# Reading an antibody interface with a DUF4440 protein

The starting design is an antibody Fv set against a DUF4440 domain-containing protein from the Terrabacteria group. All structures and binding effects here come from computation, not measurement.

Target: MGGMTGPDRPAAEAPVSDHDRELILGAATDYIESWLDGDAERMARCLHPDLVKRSVDLTDDGPVVDTISRDDMVDATRAGRGRRYERPYDVDLFDAYGDIATVRVWSSVYMDYLHVGRFGDTWRLVNVLWQRRPGR

Starting design: VH: QVQLKESGPGLVQPSQTLSLTCTVSGFLNKFTMINWVRQATGRGLEWMGGVTRKNYRYYNSALKSRLTITRDTSKSQVFLKMHSLQSEDTATYYCAREMSFFGDEYEGMDAWGQGTTVTVSS VL: DIQMTQSPASLSASLGETVTIECRASEDIFVFLAWYQQKPGKSPQLLIYNADELSTGVPSRFSGSGSGTQYSLKINSLQSEDVASYFCQHDYSRSLTFGGGTKLELK

Co-folded model of the target and the binder:
């Protein structure tokens, strides 16, 4: 609590180890690969129970924020909805600070910005902000 | 398990407003969209618009200026209003349930009402 | 809006034949395509979603295929109850579009 000022730059006030960086990237990889494979158990393991995915969706009443829960995402994965997409993807760790991180996953149809958190010995997704890529 | 039934007037006059009701029973979740689709005699299917459980609405651009689709807050009924009727609006009107896990990715309309025929006198 | 071009507009075939109905989208729809059957005097019924997945209760003689802009519905071993109109529909964006339909009749 005390002593925190702002984002961790340029000094690494709350450093994240190389091991934790691997776990963060692993959670993001589990997320995209489980989706593409239809592997609901792998998806469930990388998502925090309180995960929410959000998108900004354009409706005829204007833009709205739509939401998908952890269980919704696991159910969609079990139904194989991700299997239809081409497999190439990129995972980029943008920043990590103490017990939180920001990761970008760029797949064939979607762009996902992930917030990943530490929970004991594991890292799990807590938020996703996403949209469809233009022209897809 | 999901059942849909359309109701409304069978005969209307030109320039009047059409009002239809779709009564829905059975299981619906937050990903459910209720669509209106019409079909003139001997012609193809035309999607008119739809409404999600969160009351987000989507319209066929050709009809948007005269069409309103709304949902009862109890989520048991969906309404269609279309003003400025013309003879070309004579059709059978269907409501249909569609499931979606993402806002623009749907699994087809897997439950349909029996349809209600609306004739716009000439 | 994405335009759906369906062919042929009408088709006559004999019992037991295999028939194929084509659907072309004006742009890539990433297999977000559904097929519907409408028997005379009845409401449409979903046959295929996601281009190749059979809806519940649909006989296995129906199959779908395709990707990108080109999709097909195949009916193996045509039966008398298959006399109907068939419609494709993209489900890629919130401005849904149906193909013009194919009326299938027995010879």
């Amino acid at each position: 609590m005390g002593g925190m000022t702002g984002p961790d730059r340029p000094a690494a006030e709350a450093p994240v180890s190389d091991h934790d960086r691997e776990l963060i990237l692993g959670a993001a990889t589990d997320y995209i690969e489980s989706w593409l494979d239809g592997d609901a158990e792998r998806m469930a393991r990388c998502l925090h129970p309180d995960l929410v995915k959000r998108s900004v969706d354009l409706t005829d009443d204007g833009p709205v924020v739509d939401t998908i829960s952890r269980d919704d995402m696991v159910d969609a994965t079990r139904a194989g909805r991700g299997r239809r997409y081409e497999r190439p993807y990129d995972v980029d760790l943008f920043d990590a600070y103490g017990d939180i991180a920001t990761v970008r996953v760029w797949s064939s149809v979607y762009m996902d910005y992930l917030h990943v958190g530490r929970f004991g010995d594991t890292w799990r997704l807590v938020n996703v902000l996403w949209q469809r890529r233009p022209g897809r | 398990q999901v059942q849909l039934k359309e109701s409304g007037p069978g005969l209307v006059q030109p320039s009047q407003t059409l009002s239809l009701t779709c009564t829905v029973s059975g299981f619906l979740n937050k990903f459910t969209m209720i669509n209106w689709v019409r079909q003139a005699t001997g012609r193809g299917l035309e999607w008119m618009g739809g409404v999600t459980r969160k009351n987000y609405r989507y319209y066929n651009s050709a009809l948007k200026s005269r069409l309103t689709i709304t949902r009862d807050t109890s989520k048991s009924q969906v309404f269609l209003k279309m003003h400025s009727l013309q003879s070309e609006d004579t059709a059978t009107y269907y409501c249909a349930r569609e499931m979606s896990f993402f806002g623009d990715e749907y699994e087809g309309m897997d439950a349909w009402g029996q349809g209600t025929t609306v004739t716009v006198s000439s | 809006d994405i335009q759906m071009t369906q062919s042929p507009a009408s088709l006559s075939a004999s019992l037991g034949e295999t028939v194929t109905i084509e659907c072309r989208a004006s742009e890539d729809i990433f297999v977000f395509l559904a097929w519907y059957q409408q028997k005379p005097g009845k409401s449409p019924q979903l046959l295929i979603y996601n281009a190749d997945e059979l809806s519940t209760g649909v006989p296995s003689r129906f199959s779908g295929s395709g990707s990108g802009t080109q999709y097909s519905l195949k009916i193996n071993s045509l039966q008398s109850e298959d006399v109907a109109s068939y419609f494709c529909q993209h489900d890629y964006s919130r401005s849904l579009t149906f193909g013009g339909g194919t009326k299938l009749e027995l010879k």

Numbering runs sequentially along each chain. Heavy-chain CDR-H2 lies along the target's D57 to D66 stretch. CDR-H3 places phenylalanines against hydrophobic residues, including W35, I68 and W130, and acidic side chains against R81 and R132. The light chain rests on target R84, Y85, V109 and R132. Each round alters the parent sequence, the best design so far.

## Round 1

Heavy-chain E105 and E107 both form salt bridges with target R81, and E105 also hydrogen-bonds to Y85 and Y110. Claim: the E105D/E107D variant and the parent sequence are predicted to bind about equally. True or false?

Prediction: False; the variant binds better and becomes the parent sequence. Both aspartates keep their salt bridges, although the tyrosine bonds disappear. Shorter acids may hold R81 with less flexibility to lose.

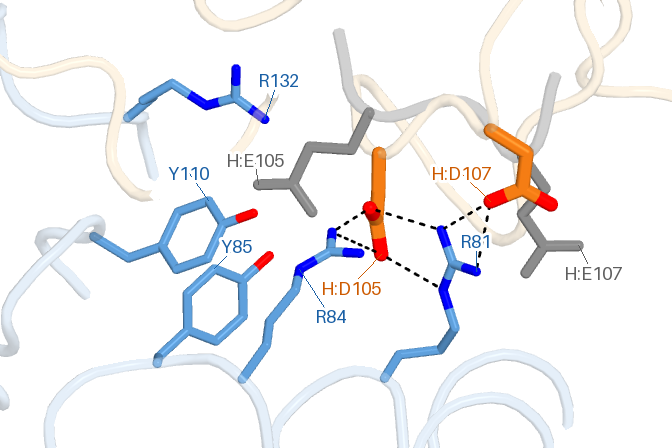
Heavy-chain E105D/E107D near R81, R84 and Y85, with old side chains gray, new ones orange and target residues blue. In every panel, a dashed line is a polar contact in that particular model; some don't hold up in repeat predictions, and the text doesn't count them.

## Round 2

Heavy-chain K54 forms a salt bridge with target D66. True or false: K54Y weakens predicted binding.

Prediction: True, severely, and the parent sequence stays. No reliable pose emerges. Tyrosine cannot supply the positive charge that D66 probably needs.

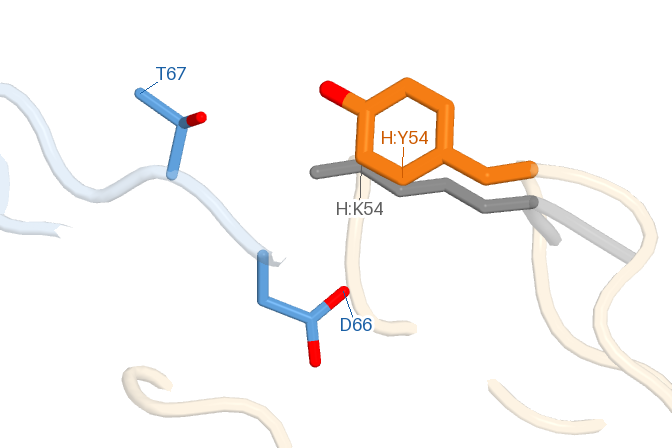
Heavy-chain K54Y with target D66 and T67.

## Round 3

Heavy-chain Y56 lies against target T59, V64 and D66 and hydrogen-bonds to V65's backbone. Heavy-chain D104 pairs with R132 and touches W130, while light-chain F30 touches V109 and R136. Say we engineer heavy-chain Y56F/D104G and light-chain F30M. Gain, loss, or no real change in predicted binding?

Prediction: Gain, and all three carry forward. F56 keeps the packing, G104 keeps a backbone bond to R132, and M30 still touches V109. Heavy-chain K54 and light-chain Y92 add hydrogen bonds to the target's backbone. The lost hydroxyl and salt bridge seem dispensable, though no single change can take the credit.

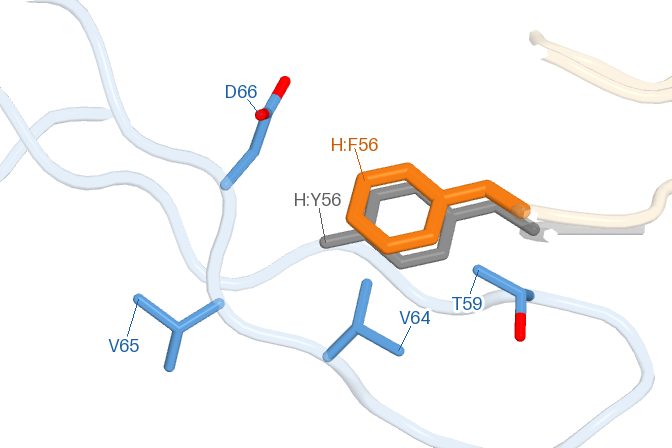
Heavy-chain Y56F with target T59, V64, V65 and D66.

## Round 4

Heavy-chain K54 holds target D66 and T67, F102 nestles among W35, I68, M73, A76 and W130, and D105 pairs with R81. Does K54T/F102W/D105E reduce predicted affinity?

Prediction: Yes, sharply, so the variant is dropped. T54 makes no lasting contact, W102 loses W130, and E105 moves its salt bridge to R132. Given round 2, losing the lysine is a plausible cause.

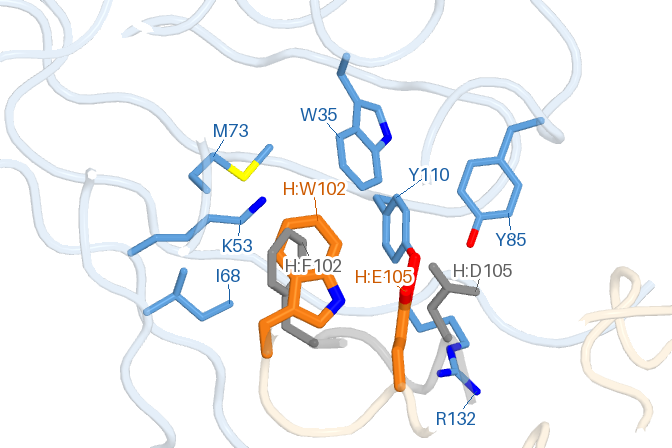
Heavy-chain F102W/D105E with target residues including W35, I68, Y110 and R132.

## Round 5

Heavy-chain S100 has no stable contact, F102 occupies its hydrophobic patch, and light-chain Y92 hydrogen-bonds to the target's backbone at R132, R133 and G135. In what direction, if any, would heavy-chain S100A/F102P with light-chain Y92F move predicted binding?

Prediction: Upward, giving a new parent sequence. P102 sits against target D66, I68 and W130, F92 against R132 and R136, and A100 remains out of contact. Proline may stiffen the loop usefully, but its effect is not isolated.

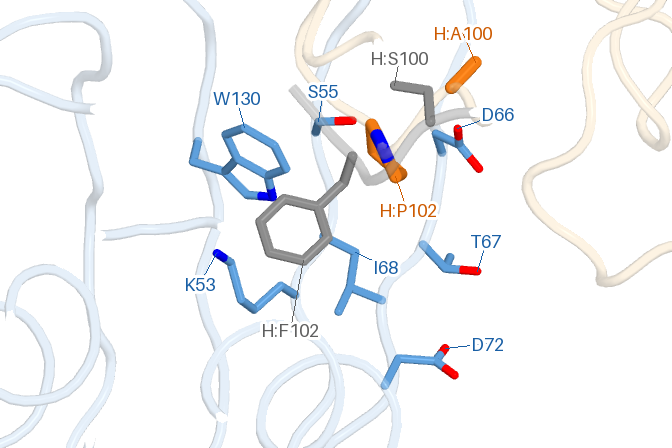
Heavy-chain S100A/F102P with target residues including D66, I68 and W130.

## Round 6

Light-chain S55 makes no lasting contact with the target. Is predicted binding gained or reduced with S55E?

Prediction: Gained, and the change is kept. E55 makes no lasting contact either, so contacts do not explain the result.

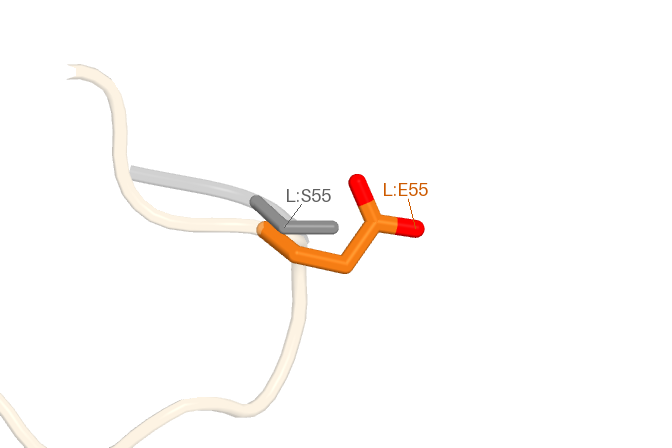
Light-chain S55E, with no target residue close enough to draw.

## Round 7

Heavy-chain K30 pairs with target D72, and heavy-chain R57 pairs with D61 while bonding to D60 through the backbone. Light-chain F32 rests on R84 and Y85. Claim: heavy-chain K30Y/R57V with light-chain F32V leaves predicted binding about equal. True or false?

Prediction: False; the variant binds far worse and is discarded. It has no dependable pose. Removing two positive charges and an aromatic ring together probably strips away too much support.

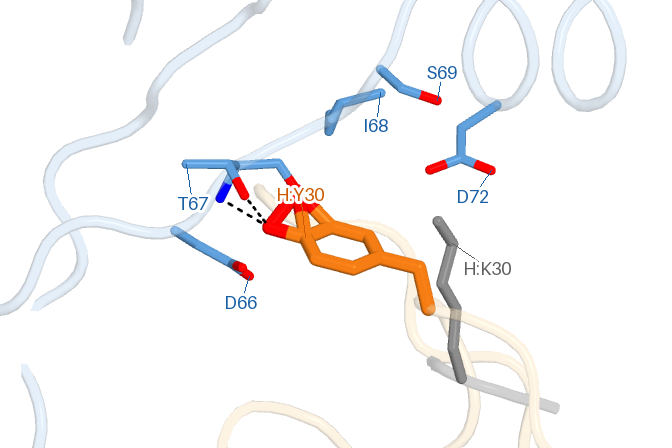
Heavy-chain K30Y with target residues including I68 and D72.

## Round 8

Heavy-chain E98 has no stable contact, heavy-chain M99 grazes target R81, and light-chain S93 grazes R132. True or false: heavy-chain E98G/M99V with light-chain S93T makes a weaker predicted binder.

Prediction: False; it is stronger and becomes the parent sequence. The new side chains still make little or no contact. However, the backbone of heavy-chain G103 trades its bond to target R132 for bonds to S55 and D57, suggesting that the loop settles differently.

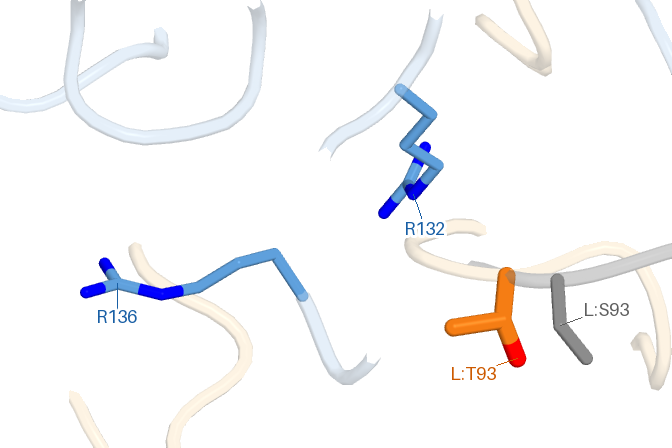
Light-chain S93T with target R132 and R136.

## Round 9

Heavy-chain N29 and N55 lack steady contacts, while light-chain R94 pairs with target D60 and bonds to L58's backbone. Say we introduce heavy-chain N29D/N55G and light-chain R94V. Gain, loss, or no real change in predicted binding?

Prediction: No real change, and the parent sequence stands. None of the new residues holds the target. The R94 salt bridge may be expendable because the heavy chain also grips D60.

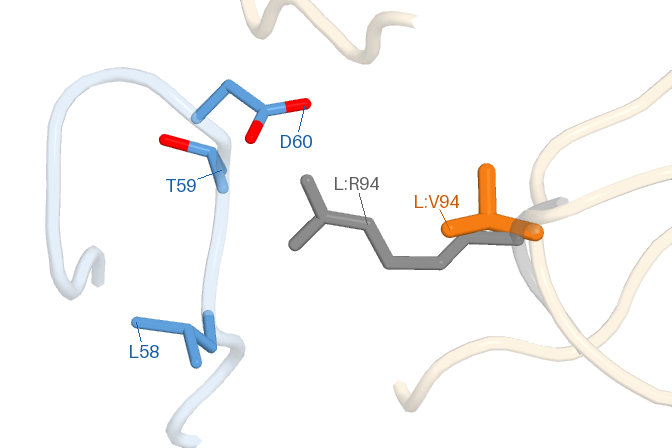
Light-chain R94V with target L58, T59 and D60.

## Round 10

Heavy-chain F31 lies against target I68 and D72, and heavy-chain Y58 against T59. Does F31E/Y58V reduce predicted affinity?

Prediction: Yes, greatly, and neither change is kept. The model finds no trustworthy pose. Both rings are gone, and E31 would bring negative charge close to D72; either could be responsible.

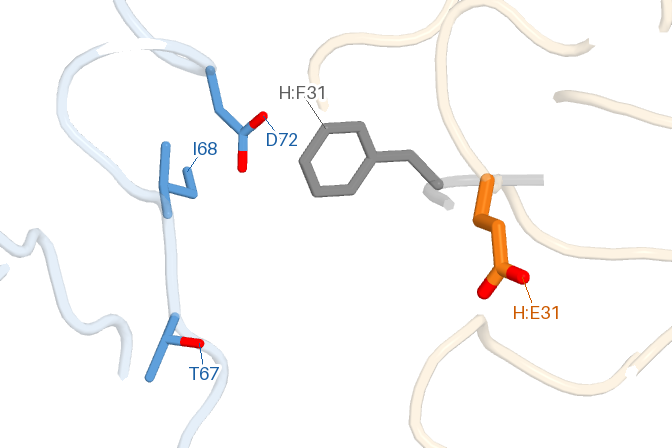
Heavy-chain F31E with target T67, I68 and D72.

## Round 11

Heavy-chain G104 bonds through its backbone to target R132. Light-chain F32 covers R84 and Y85, and light-chain N50 touches R84. Which way, if any, would heavy-chain G104T with light-chain F32L/N50S move predicted binding?

Prediction: Downward, so the parent sequence remains. T104 keeps the backbone bond, but L32 loses Y85, S50 only brushes R84, and heavy-chain G103 loses target S55. Thinner packing and a shifted loop may both contribute.

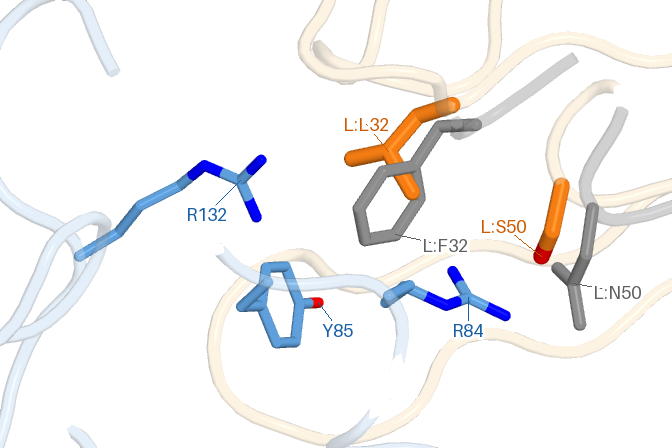
Light-chain F32L/N50S with target R84, Y85 and R132.

## Round 12

The backbone of heavy-chain G103 bonds to target S55, D57 and Y110, and that of G104 to R132. Light-chain F92 contacts V109, R132 and R136. Is predicted binding gained or reduced with heavy-chain G103Y/G104K and light-chain F92E?

Prediction: Greatly reduced, and the variant is set aside. Y103 reaches target W35, K53 and W130 among others, and K104 pairs with D57 and D66. Yet E92 scarcely touches R132, and heavy-chain D105 and Y106 lose their bonds to R84. The bulky newcomers may displace the loop, so new contacts need not mean a better fit.

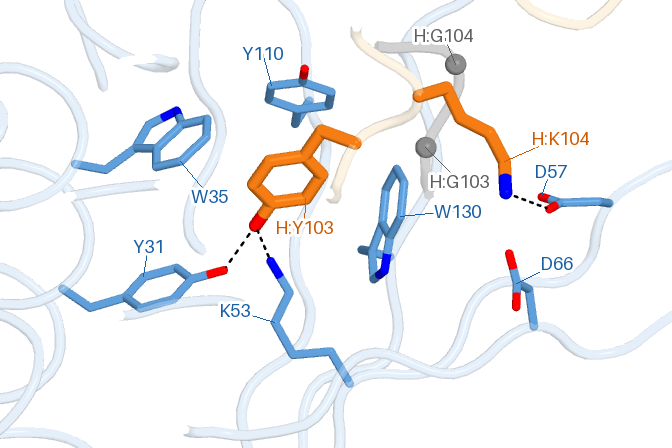
Heavy-chain G103Y/G104K with target residues including W35, K53, D57 and D66.

## Round 13

Heavy-chain V99 grazes target R81, P102 lies against D66, I68 and W130, and G104 bonds to R132. Claim: V99M/P102Q/G104S and the parent sequence are predicted to bind about equally. True or false?

Prediction: False; the variant binds worse and is dropped. M99 leans on R81, Q102 keeps I68 and W130, and S104 adds W130. But heavy-chain G103 loses target S55 and D57, again suggesting that loop shape matters.

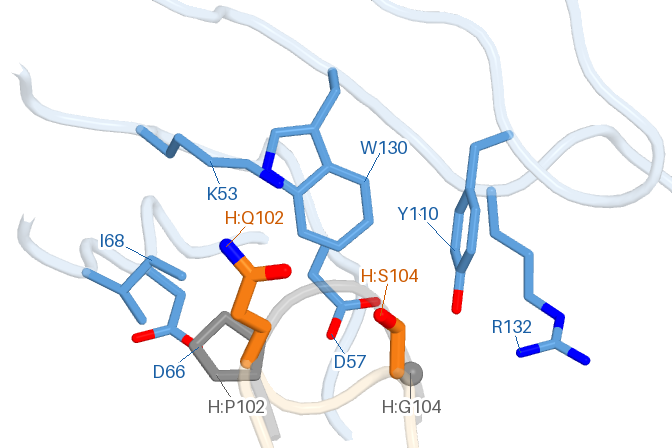
Heavy-chain P102Q/G104S with target residues including D57, I68, W130 and R132.

## Round 14

Heavy-chain Y58 touches target T59, and heavy-chain P102 touches D66, I68 and W130. Light-chain M30 meets Y85, E86 and V109. True or false: heavy-chain Y58E/P102R with light-chain M30A weakens predicted binding.

Prediction: True, by a wide margin, and the parent sequence stays. No credible pose is found. E58 would face an acidic stretch, R102 a partly hydrophobic patch, and A30 offers little packing; any of these could hurt.

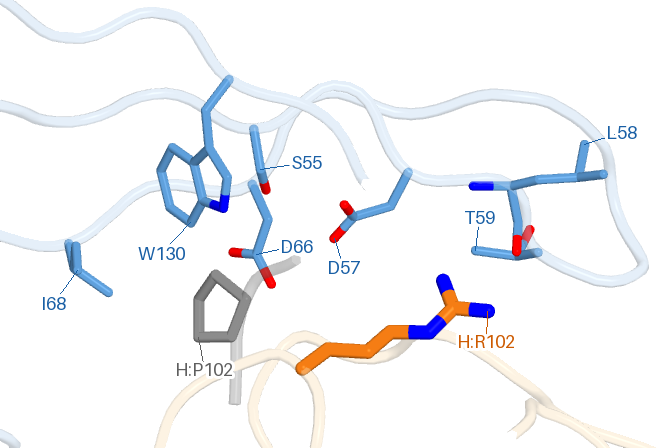
Heavy-chain P102R laid onto the earlier design's pose, with target residues including D66, I68 and W130.

## Round 15

Heavy-chain I34 has no stable target contact. Say we make I34V. Gain, loss, or no real change in predicted binding?

Prediction: No real change, so I34 is retained. Valine also stays clear of the target, and one missing carbon is probably easy to accommodate.

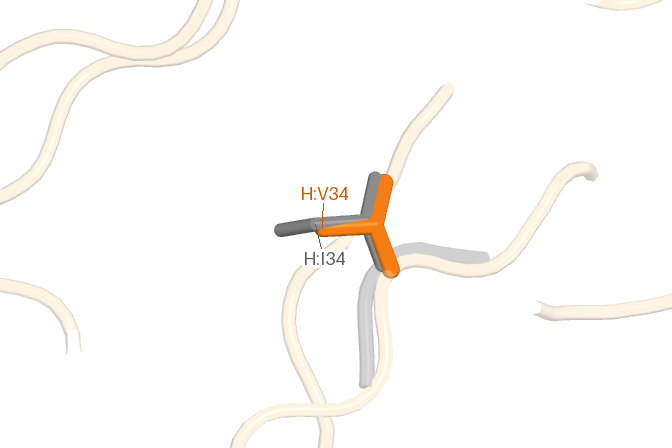
Heavy-chain I34V, with no target residue near enough to show.

## Round 16

Heavy-chain Y106 bonds through its backbone to target R84. Does Y106F reduce predicted affinity?

Prediction: No, it stays about level, and the change is not adopted. F106 only skims R81 and R84, so neither the hydroxyl nor that bond seems essential.

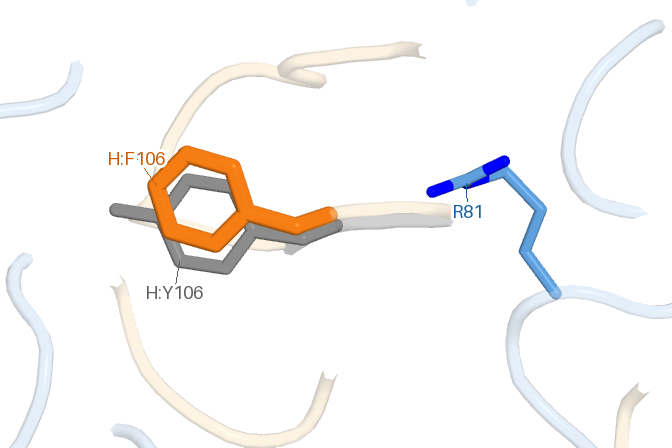
Heavy-chain Y106F with target R81.

## What the target wants

The best design comes from round 8, and is predicted to bind far better than the start, with a confidently modelled interface. It carries heavy-chain Y56F/E98G/M99V/S100A/F102P/D104G/E105D/E107D and light-chain F30M/S55E/Y92F/S93T.

Final design: VH: QVQLKESGPGLVQPSQTLSLTCTVSGFLNKFTMINWVRQATGRGLEWMGGVTRKNFRYYNSALKSRLTITRDTSKSQVFLKMHSLQSEDTATYYCARGVAFPGGDYDGMDAWGQGTTVTVSS VL: DIQMTQSPASLSASLGETVTIECRASEDIMVFLAWYQQKPGKSPQLLIYNADELETGVPSRFSGSGSGTQYSLKINSLQSEDVASYFCQHDFTRSLTFGGGTKLELK

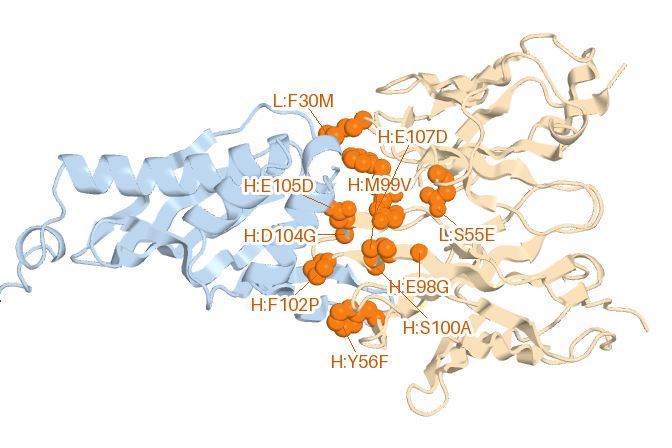
The final complex, target pale blue and binder pale orange, with side chains that differ from the start as orange spheres.

The predictions favor matching charge on both sides of the site. Heavy-chain K54, facing target D66, has the clearest support, with K30 and R57 meeting D72 and D61. Short acids at heavy-chain 105 and 107 suit target R81 and R84.

They also favor a compact heavy-chain P102, G103 and G104 turn, with proline against target I68 and W130 and the glycines bonding through their backbones. Aromatic rings at heavy-chain 31, 56 and 58 and light-chain 32 and 92 supply packing, helped by light-chain M30. Light-chain E55 is favored for reasons the contacts leave open.

The predictions argue against removing the positive charges of the heavy chain, enlarging the turn, or replacing the rings with small or acidic residues. Most of these preferences come from combined changes, so they are firmer for groups than for single positions.